The starting design was a nanobody directed at a bacterial N-acetyltransferase.

Target sequence: MRDNDDGSGPERRGRRIGWPNKAYGTNERKRGNGMAYTYRPATEADVQALTDIYNAAVIEGGSSADTTPRTVEQRRAWLESHREPYAVFVTEADGDDGNREVVGFSALSVFYDRAGYDGVTDLAYYIAPGWRGRGVGTFTLSSLLDEARQRHMRKACGIIFADNAGSIALMRRFGFTQFGLMPAAATDSTGTMRDMSYWYLDL

Starting nanobody: QVQLVESGGGLVQAGGSLRLSCAASGFTFDPDFEYWYRQAPGKEREWVAAILVSKGRTEYADSVKGRFTISRDNAKNTVYLQMNSLKPEDTAVYYCYVMGLRTYWGQGTQVTVSA

Predicted complex (target, then binder):
Amino acid sequence: MRDNDDGSGPERRGRRIGWPNKAYGTNERKRGNGMAYTYRPATEADVQALTDIYNAAVIEGGSSADTTPRTVEQRRAWLESHREPYAVFVTEADGDDGNREVVGFSALSVFYDRAGYDGVTDLAYYIAPGWRGRGVGTFTLSSLLDEARQRHMRKACGIIFADNAGSIALMRRFGFTQFGLMPAAATDSTGTMRDMSYWYLDL
Amino acid sequence: QVQLVESGGGLVQAGGSLRLSCAASGFTFDPDFEYWYRQAPGKEREWVAAILVSKGRTEYADSVKGRFTISRDNAKNTVYLQMNSLKPEDTAVYYCYVMGLRTYWGQGTQVTVSA
Repeated sequence: MRDNDDGSGPERRGRRIGWPNKAYGTNERKRGNGMAYTYRPATEADVQALTDIYNAAVIEGGSSADTTPRTVEQRRAWLESHREPYAVFVTEADGDDGNREVVGFSALSVFYDRAGYDGVTDLAYYIAPGWRGRGVGTFTLSSLLDEARQRHMRKACGIIFADNAGSIALMRRFGFTQFGLMPAAATDSTGTMRDMSYWYLDL
Repeated sequence: QVQLVESGGGLVQAGGSLRLSCAASGFTFDPDFEYWYRQAPGKEREWVAAILVSKGRTEYADSVKGRFTISRDNAKNTVYLQMNSLKPEDTAVYYCYVMGLRTYWGQGTQVTVSA
């Protein structure tokens, strides 16, 4: 049984702020507060949710170097570009009426397009608005790392704005090592120039 | 029960204007984002405009920047899309979309821009 049984998402004073970067693992798992999250490969039917969650992150700023929202066609192309062993996943939560809702997405992407980097994956994870501080981030990242291990990847990388405290806290909690900092590396949609931090985990 | 009701669509000549409304009711949570999407016949649904409710920050698709304006009336729980300088390629069904703890779509309103 794969289990992140602490039931917690990282929370500041009882609430987690690290939207849209938080996120854990397995196909079906119970949480400490009774909310069940599941994790599955993304399909074409998820492209709308992938687009909406990502654009929320872009518009809010502080988590993506895309400066404008993406189209559905751009996000479909992004989903389709993930070939084995790379992949895109969704995190789902139970709704009050028994329907499942996509509350986050995550990805194992190519780190750098050179064959010598095969087995190194660039991680992405984004949490839907309204779901921060509910354990989704920890569940999603744990699940994503389990997928990376099952696919025999060697290293996972996080490329994260240095002032994204929530995502940095996740990197530290999951045992990532910072290996770089690029000052004044990129802007986001707000126009703020930000430093970029680089992290890795041996799998 | 949650309802999103769009209105204000119709037929207009190129260069004209329309104002779409999306009245929201029955929510048990405050939305985080409200969007307008559109879908032309035979095409993918595409986002048009978004508003981050807490901060009032807005964003637009490149195809509508400078012509469309999204706004919100918090007292009426209604989001608007002011569409100016309309072009035939703006012809589509326009959908209101609310994102928060749950997500909801409206039924859509037709906008037709004649040449």

Residues are numbered sequentially along each chain, without an antibody numbering scheme. All structures were computed, and each effect described was judged from a predicted interface rather than measured.

The nanobody lay across a target helix bearing D52, A56 and I59. In CDR1, F33 packed against this helix and target P129, while CDR2 reached target E60 and S189. CDR3 extended from the helix to target W131 and the acidic D97 and E101. The framework also took part, with Y37 hydrogen-bonding to target Q48 and D52, and W47 resting on target P69.

Each step edited the working design, the best nanobody up to that point, and edits were carried forward only if they improved on it.

## Step 1

L52→V shortened a CDR2 residue lying against target E60. L101→N made polar a CDR3 residue that packed on target W131 and R134 and hydrogen-bonded to W131 through its backbone. The outcome for predicted engagement of the target was a large loss. No reliable binding pose emerged, possibly because both edits removed nonpolar surface.

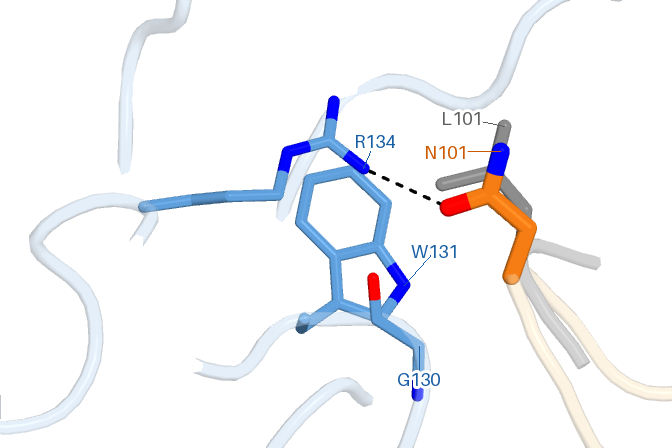
L101→N beside target G130, W131 and R134, with the old side chain gray, the new one orange and the target blue. These views use one predicted model apiece and draw its polar contacts as dashes; the text counts only contacts that most of the models share.

## Step 2

F33→Y added a hydroxyl to the ring contacting target A56, I59 and P129, and Y35→K replaced a residue that grazed target D52, N55 and A56. Per the model, the pair probably lowered affinity sharply. The nanobody could not be placed with confidence. A hydroxyl or a charge may have been costly to bury against this largely nonpolar patch.

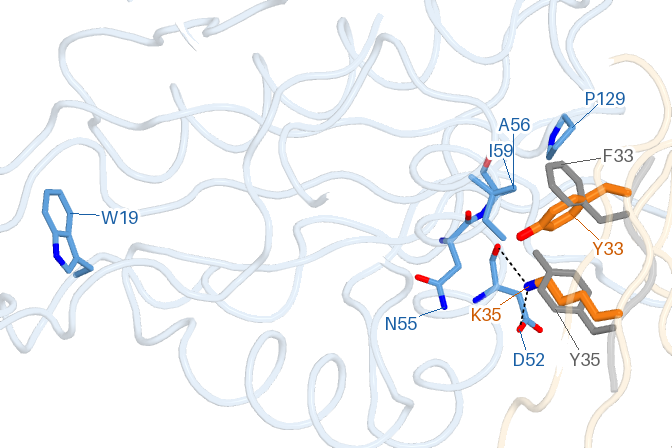
F33→Y and Y35→K near target D52, N55, A56, I59 and P129.

## Step 3

D32→H changed a residue that touched target P129 and hydrogen-bonded to the G130 backbone. M99→Q changed one packed on target D52, I53 and P129. With these introduced, predicted affinity fell steeply, and the pose became uncertain. Glutamine approaches methionine in length, but its amide may have suited the isoleucine and proline poorly.

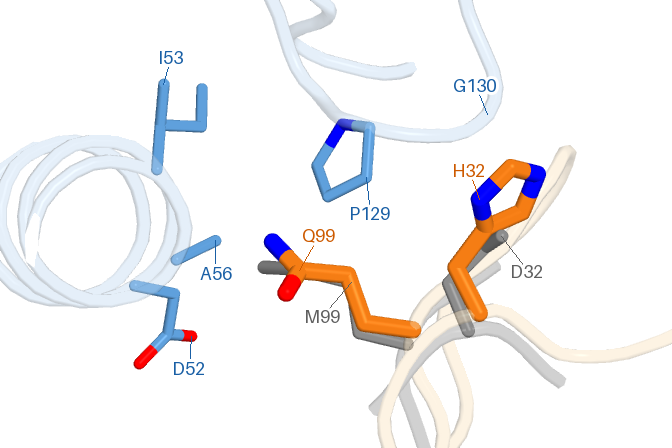
M99→Q and D32→H near target D52, I53, P129 and G130.

## Step 4

F33→L, L52→F and L101→V reshaped the side chains facing target P129, E60 and W131, respectively. R102→G removed an arginine that formed salt bridges with target D97 and E101. The outcome for modelled engagement was a severe loss. With no dependable pose and changes in every CDR, the cause could not be localized.

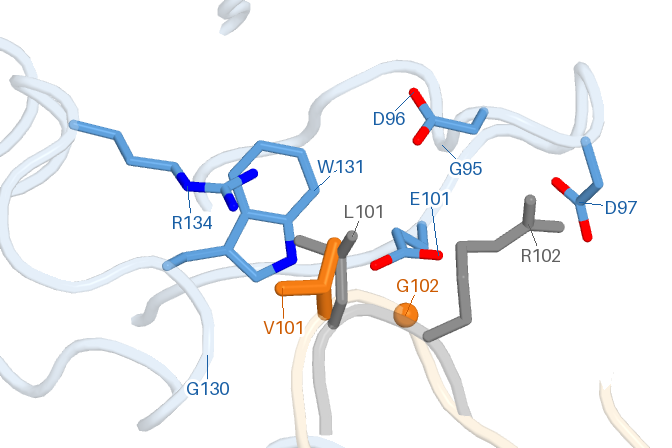
L101→V and R102→G near target D97, E101, W131 and R134.

## Step 5

F33→A removed the ring from target A56, I59 and P129. R57→K replaced a CDR2 residue that hydrogen-bonded to the target's I59 backbone and S189 and packed on T190. Per the model, these edits probably weakened binding greatly. No convincing complex formed. Alanine presumably left a gap, and lysine, although still positive, offers fewer hydrogen-bond donors than arginine.

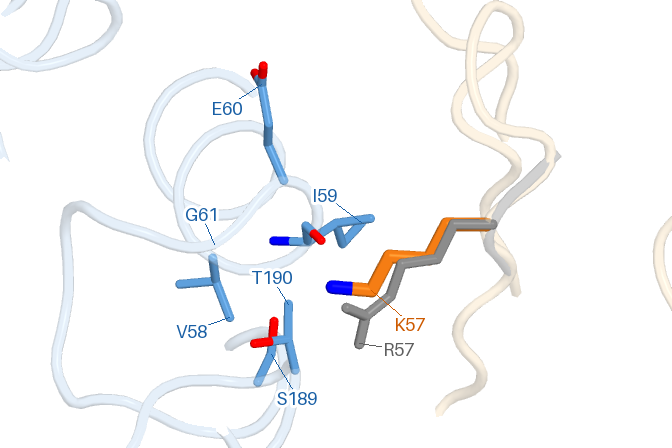
R57→K, laid onto the earlier design's pose, near target I59, E60, S189 and T190.

## Step 6

Y35→H altered the marginal contact with target D52, N55 and A56, while E59→Y enlarged a side chain resting on target I59. With both introduced, predicted affinity dropped far, and the binding orientation was unresolved. Polarity at position 35 or crowding at 59 could have been responsible.

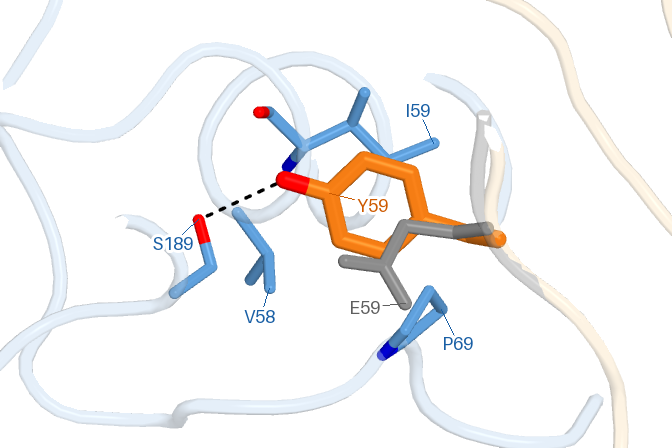
E59→Y near target V58, I59, P69 and S189.

## Step 7

L52→A trimmed the side chain against target E60, and R102→L neutralized the partner of target D97 and E101. The outcome for computed engagement was a major loss, without a trustworthy pose. Leucine cannot form salt bridges and was plausibly a poor match for that acidic patch, though lost packing at 52 may also have mattered.

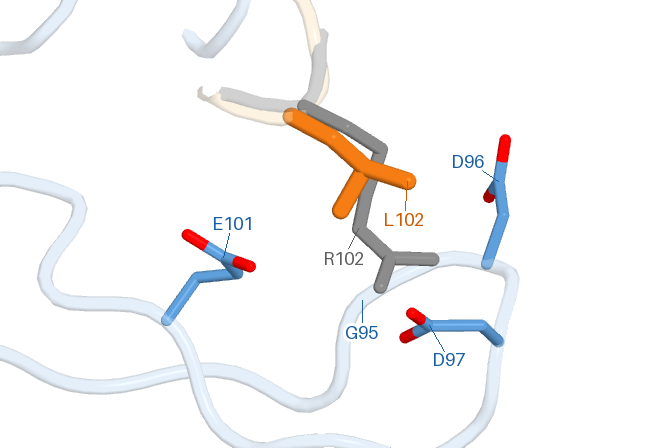
R102→L near target D96, D97 and E101.

## Step 8

Y97→K replaced a ring that packed on and hydrogen-bonded to target D52. L101→I moved the branch point of the side chain against target W131 and R134. Per the model, the combination probably cut affinity substantially. No pose was well supported. Lysine could in principle pair with aspartate, but the ring's flat surface may have mattered more, or isoleucine may have fitted badly.

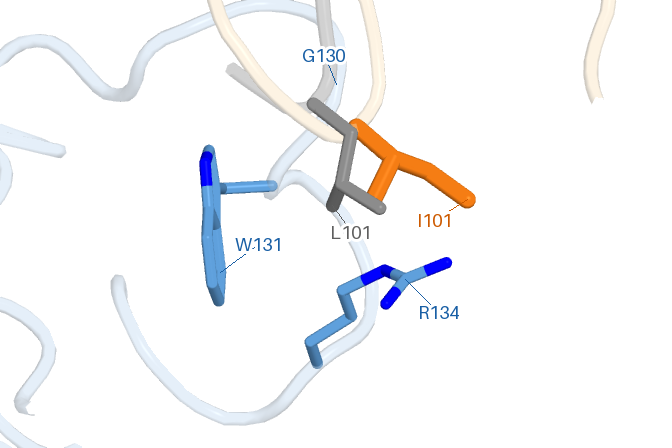
L101→I beside target G130, W131 and R134.

## Step 9

G100→Q added a side chain where CDR3 brushed target G130 and W131, and R102→D reversed the charge facing target D97 and E101. With these introduced, predicted affinity fell heavily. The model found no firm placement, and repulsion between carboxylates was a likely contributor.

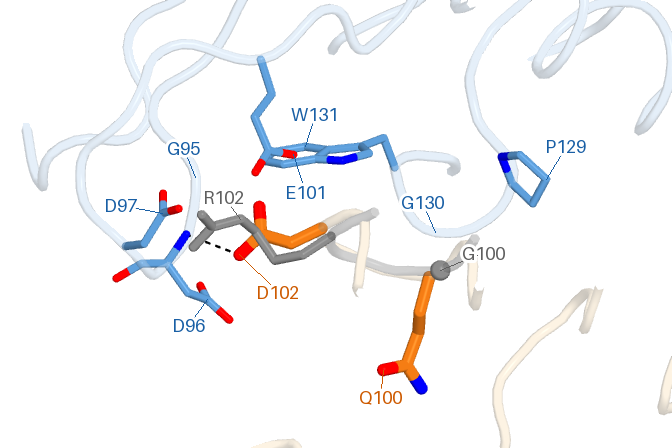
R102→D and G100→Q near target D97, E101, G130 and W131.

## Step 10

F33→V shrank the residue on target A56, I59 and P129, and G100→H put a ring at the slight contact with target G130 and W131. The outcome for predicted engagement was a large loss. The pose was indeterminate, perhaps because valine underfilled one site or histidine crowded the other.

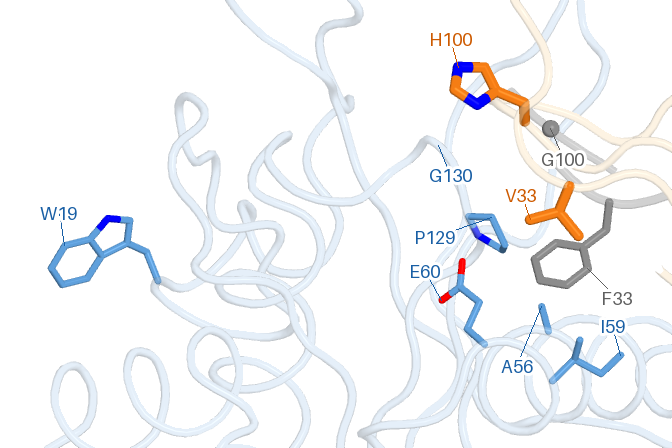
F33→V and G100→H near target A56, I59, P129 and G130.

## Step 11

L101→Y placed a ring against target W131 and R134, and R102→K exchanged the cation paired with target D97 and E101. Per the model, these edits probably left affinity about the same, and they were not kept.

Y101 preserved the old contacts and added packing and a hydrogen bond to target D96. K102 paired only with target D97. Hydrogen bonds from binder D32 to target G130 and from binder T103 to target E101 disappeared, so gains and losses may have cancelled.

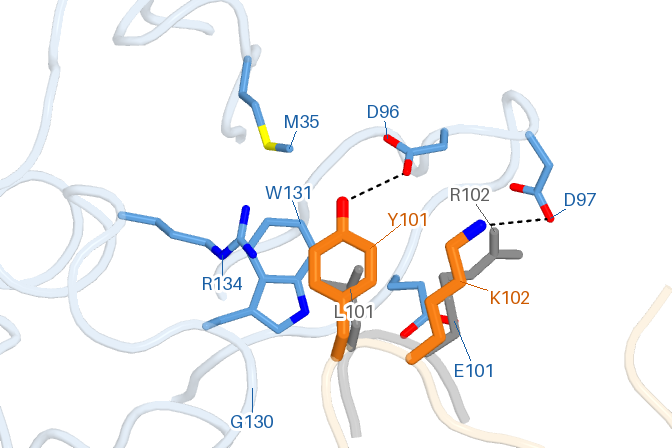
L101→Y and R102→K near target D96, D97, E101, W131 and R134.

## Step 12

L101→F changed the side chain on target W131 and R134. T103→R replaced a residue whose backbone and side chain hydrogen-bonded to target E101. With these introduced, predicted affinity rose greatly, and the variant became the working design.

F101 kept leucine's contacts, while R103 hydrogen-bonded to the target's V102 backbone. Binder R102 and Y104 gained hydrogen bonds to the target's D94 backbone and D96, respectively, although binder E44 came near the like-charged target E73. A long cation may have suited this acidic surface, but neither edit was tested alone.

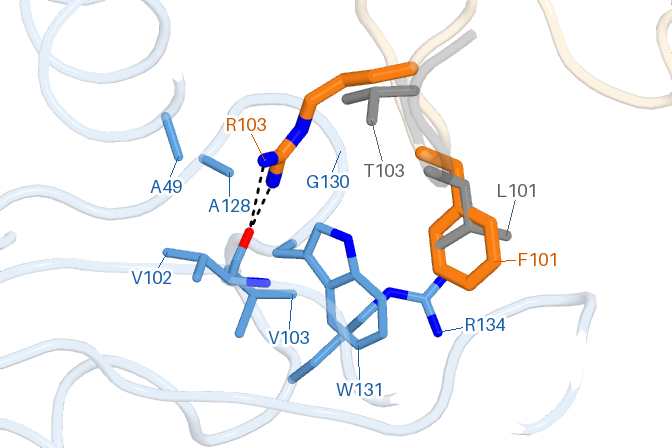
L101→F and T103→R near target A49, V102, W131 and R134.

## Step 13

L52→I rearranged the side chain on target E60, and Y97→F removed the hydroxyl bonded to target D52. The outcome for modelled engagement was an improvement, and both edits were retained.

Each residue still packed on its partner, but the pose shifted. Binder Y35 and W47 gained packing on target I59, and E44 hydrogen-bonded to the target's V72 backbone. Binder F33 left target A56 and I59, and D32 left target P129. The tyrosine's hydrogen bond appeared dispensable, and the gain may have come from the reseating.

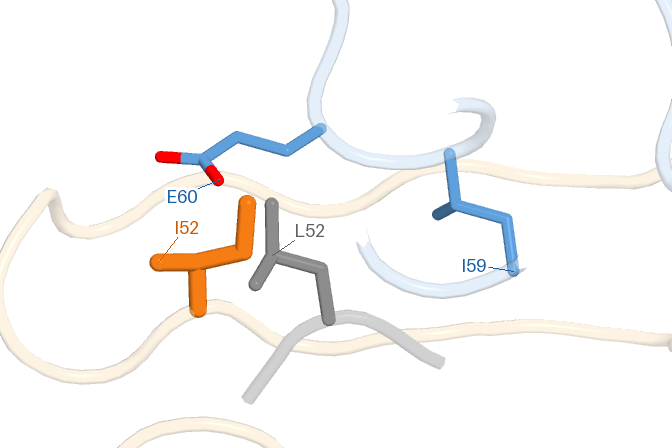
L52→I beside target I59 and E60.

## Step 14

M99→L replaced a residue now lying on target D52, A56 and P129. R103→S shortened one that by now packed on target A49 and D52 and formed salt bridges with D52 and E101. Per the model, the pair probably lowered affinity markedly, and it was discarded.

L99 packed only on target P129, and S103 scarcely met target D52. Both replacements seemed to lack the necessary reach, and serine also lacked the charge.

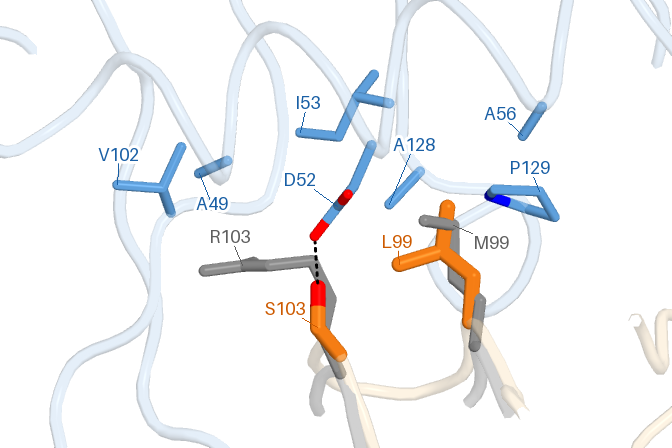
M99→L and R103→S near target A49, D52, A56 and P129.

## Step 15

D32→E lengthened a residue now without stable contact, and Y35→F removed a hydroxyl from the ring on target I59. G100→T added bulk near target G130 and W131, and F101→L restored leucine against target W131 and R134. With these introduced, predicted affinity rose, and all four were carried forward.

E32 reached target P129 and G130, and F35 covered target A56 as well as I59. T100 only skimmed target G130, while L101 held target W131 but not R134. Binder F33 regained target A56 and W105 engaged target D52, although E44 lost its bond to target V72. Closer CDR1 packing was a plausible cause.

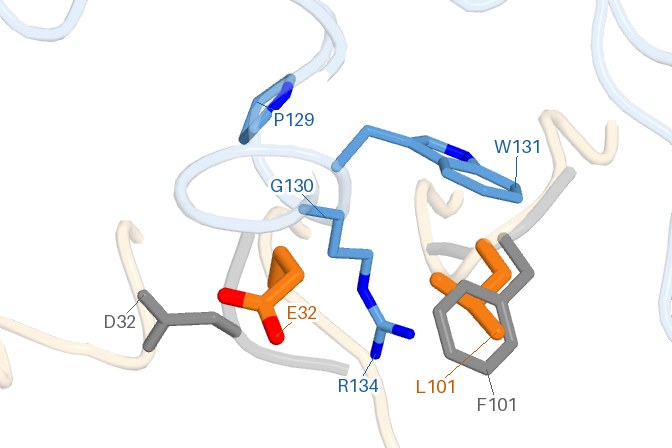
F101→L and D32→E near target P129, G130, W131 and R134.

## Step 16

I52→V and K55→Y changed residues packed on target E60, the lysine also forming a salt bridge. F97→L removed the ring on target D52, and L101→P replaced the residue bound to target W131. The outcome for predicted engagement was a large loss, and the edits were dropped.

V52 and Y55 lost target E60, while L97 stayed on target D52. P101 packed on target G130 instead of W131, and proline has no backbone NH to donate. New contacts elsewhere, including a salt bridge from binder E44 to target R76, apparently did not compensate.

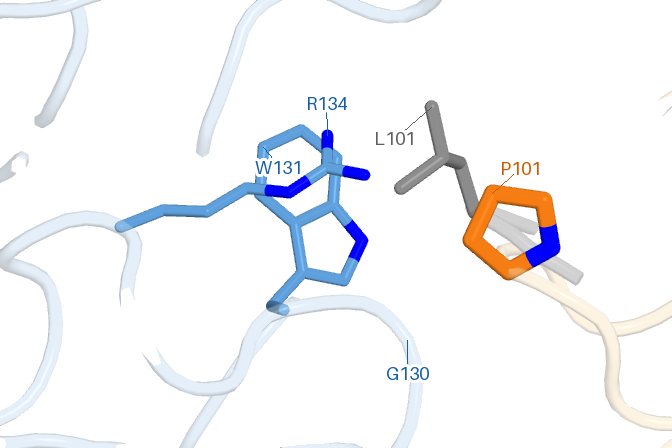
L101→P beside target G130, W131 and R134.

## Step 17

S54→K and G56→N altered CDR2 residues that had no lasting contact with the target. Per the model, the pair probably boosted affinity, and it entered the working design.

Neither new side chain made a steady contact, so the contacts did not explain the gain. Altered loop shape or added positive charge remained conjectures.

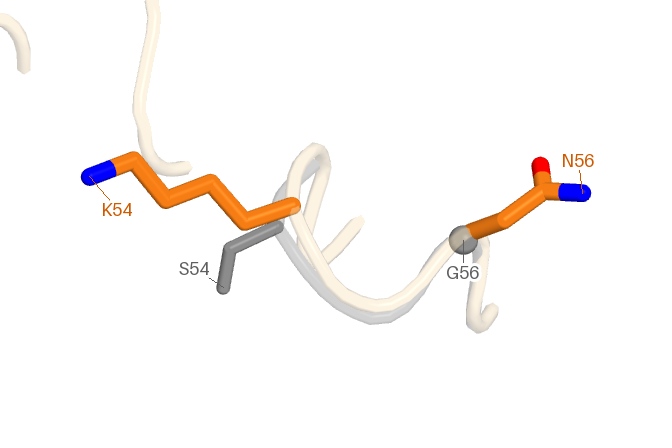
S54→K and G56→N, with no target residue close enough to be drawn.

## Step 18

F33→V reduced the residue now spanning target A56, E60 and P129. R103→T reverted the arginine that packed on target A49 and paired with D52 and E101. With these introduced, predicted affinity fell sharply, and the working design stood.

V33 retained only target P129, T103 hardly reached target D52 or E101, and binder M99 lost target A56. The result fitted a need for both the ring and the long cation, without separating them.

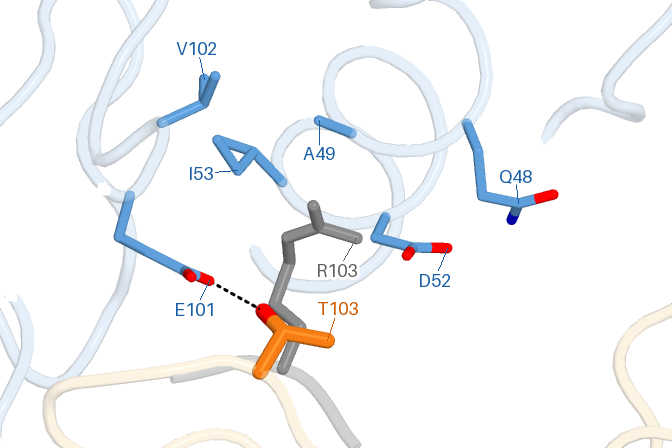
R103→T near target A49, D52, I53 and E101.

## Final design

The best design came from step 17 and carried D32→E, Y35→F, L52→I, S54→K, G56→N, Y97→F, G100→T and T103→R. Its interface was confidently modelled, and its predicted binding far exceeded that of the start.

Final nanobody: QVQLVESGGGLVQAGGSLRLSCAASGFTFDPEFEFWYRQAPGKEREWVAAIIVKKNRTEYADSVKGRFTISRDNAKNTVYLQMNSLKPEDTAVYYCFVMTLRRYWGQGTQVTVSA

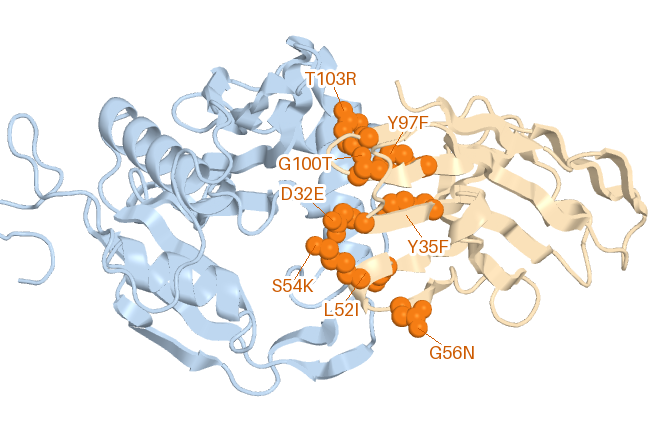
The final complex, with the target pale blue, the binder pale orange and side chains differing from the start as orange spheres.

Edits always came in groups, so preferences at single positions were inferred. The predictions favored nonpolar cover for target I53, A56, I59 and P129, supplied by binder F33, F35, W47 and M99, with E32 at the edge. Against target W131, position 101 accepted leucine or an aromatic ring, with its backbone hydrogen bond intact.

For the acidic surroundings, the predictions favored long cations: binder R102 toward target D97 and E101, R103 toward target D52 and E101, and K55 toward target E60. Binder F97 and W105 also lay on target D52, while I52 and R57 met target E60.

Changes to avoid, as they appeared only in variants predicted to bind much worse, were replacing F33 or M99, lysine or histidine at 35, smaller residues at 52, and asparagine, proline or β-branched residues at 101. The same held for removing the positive charge at 102 or shortening R103.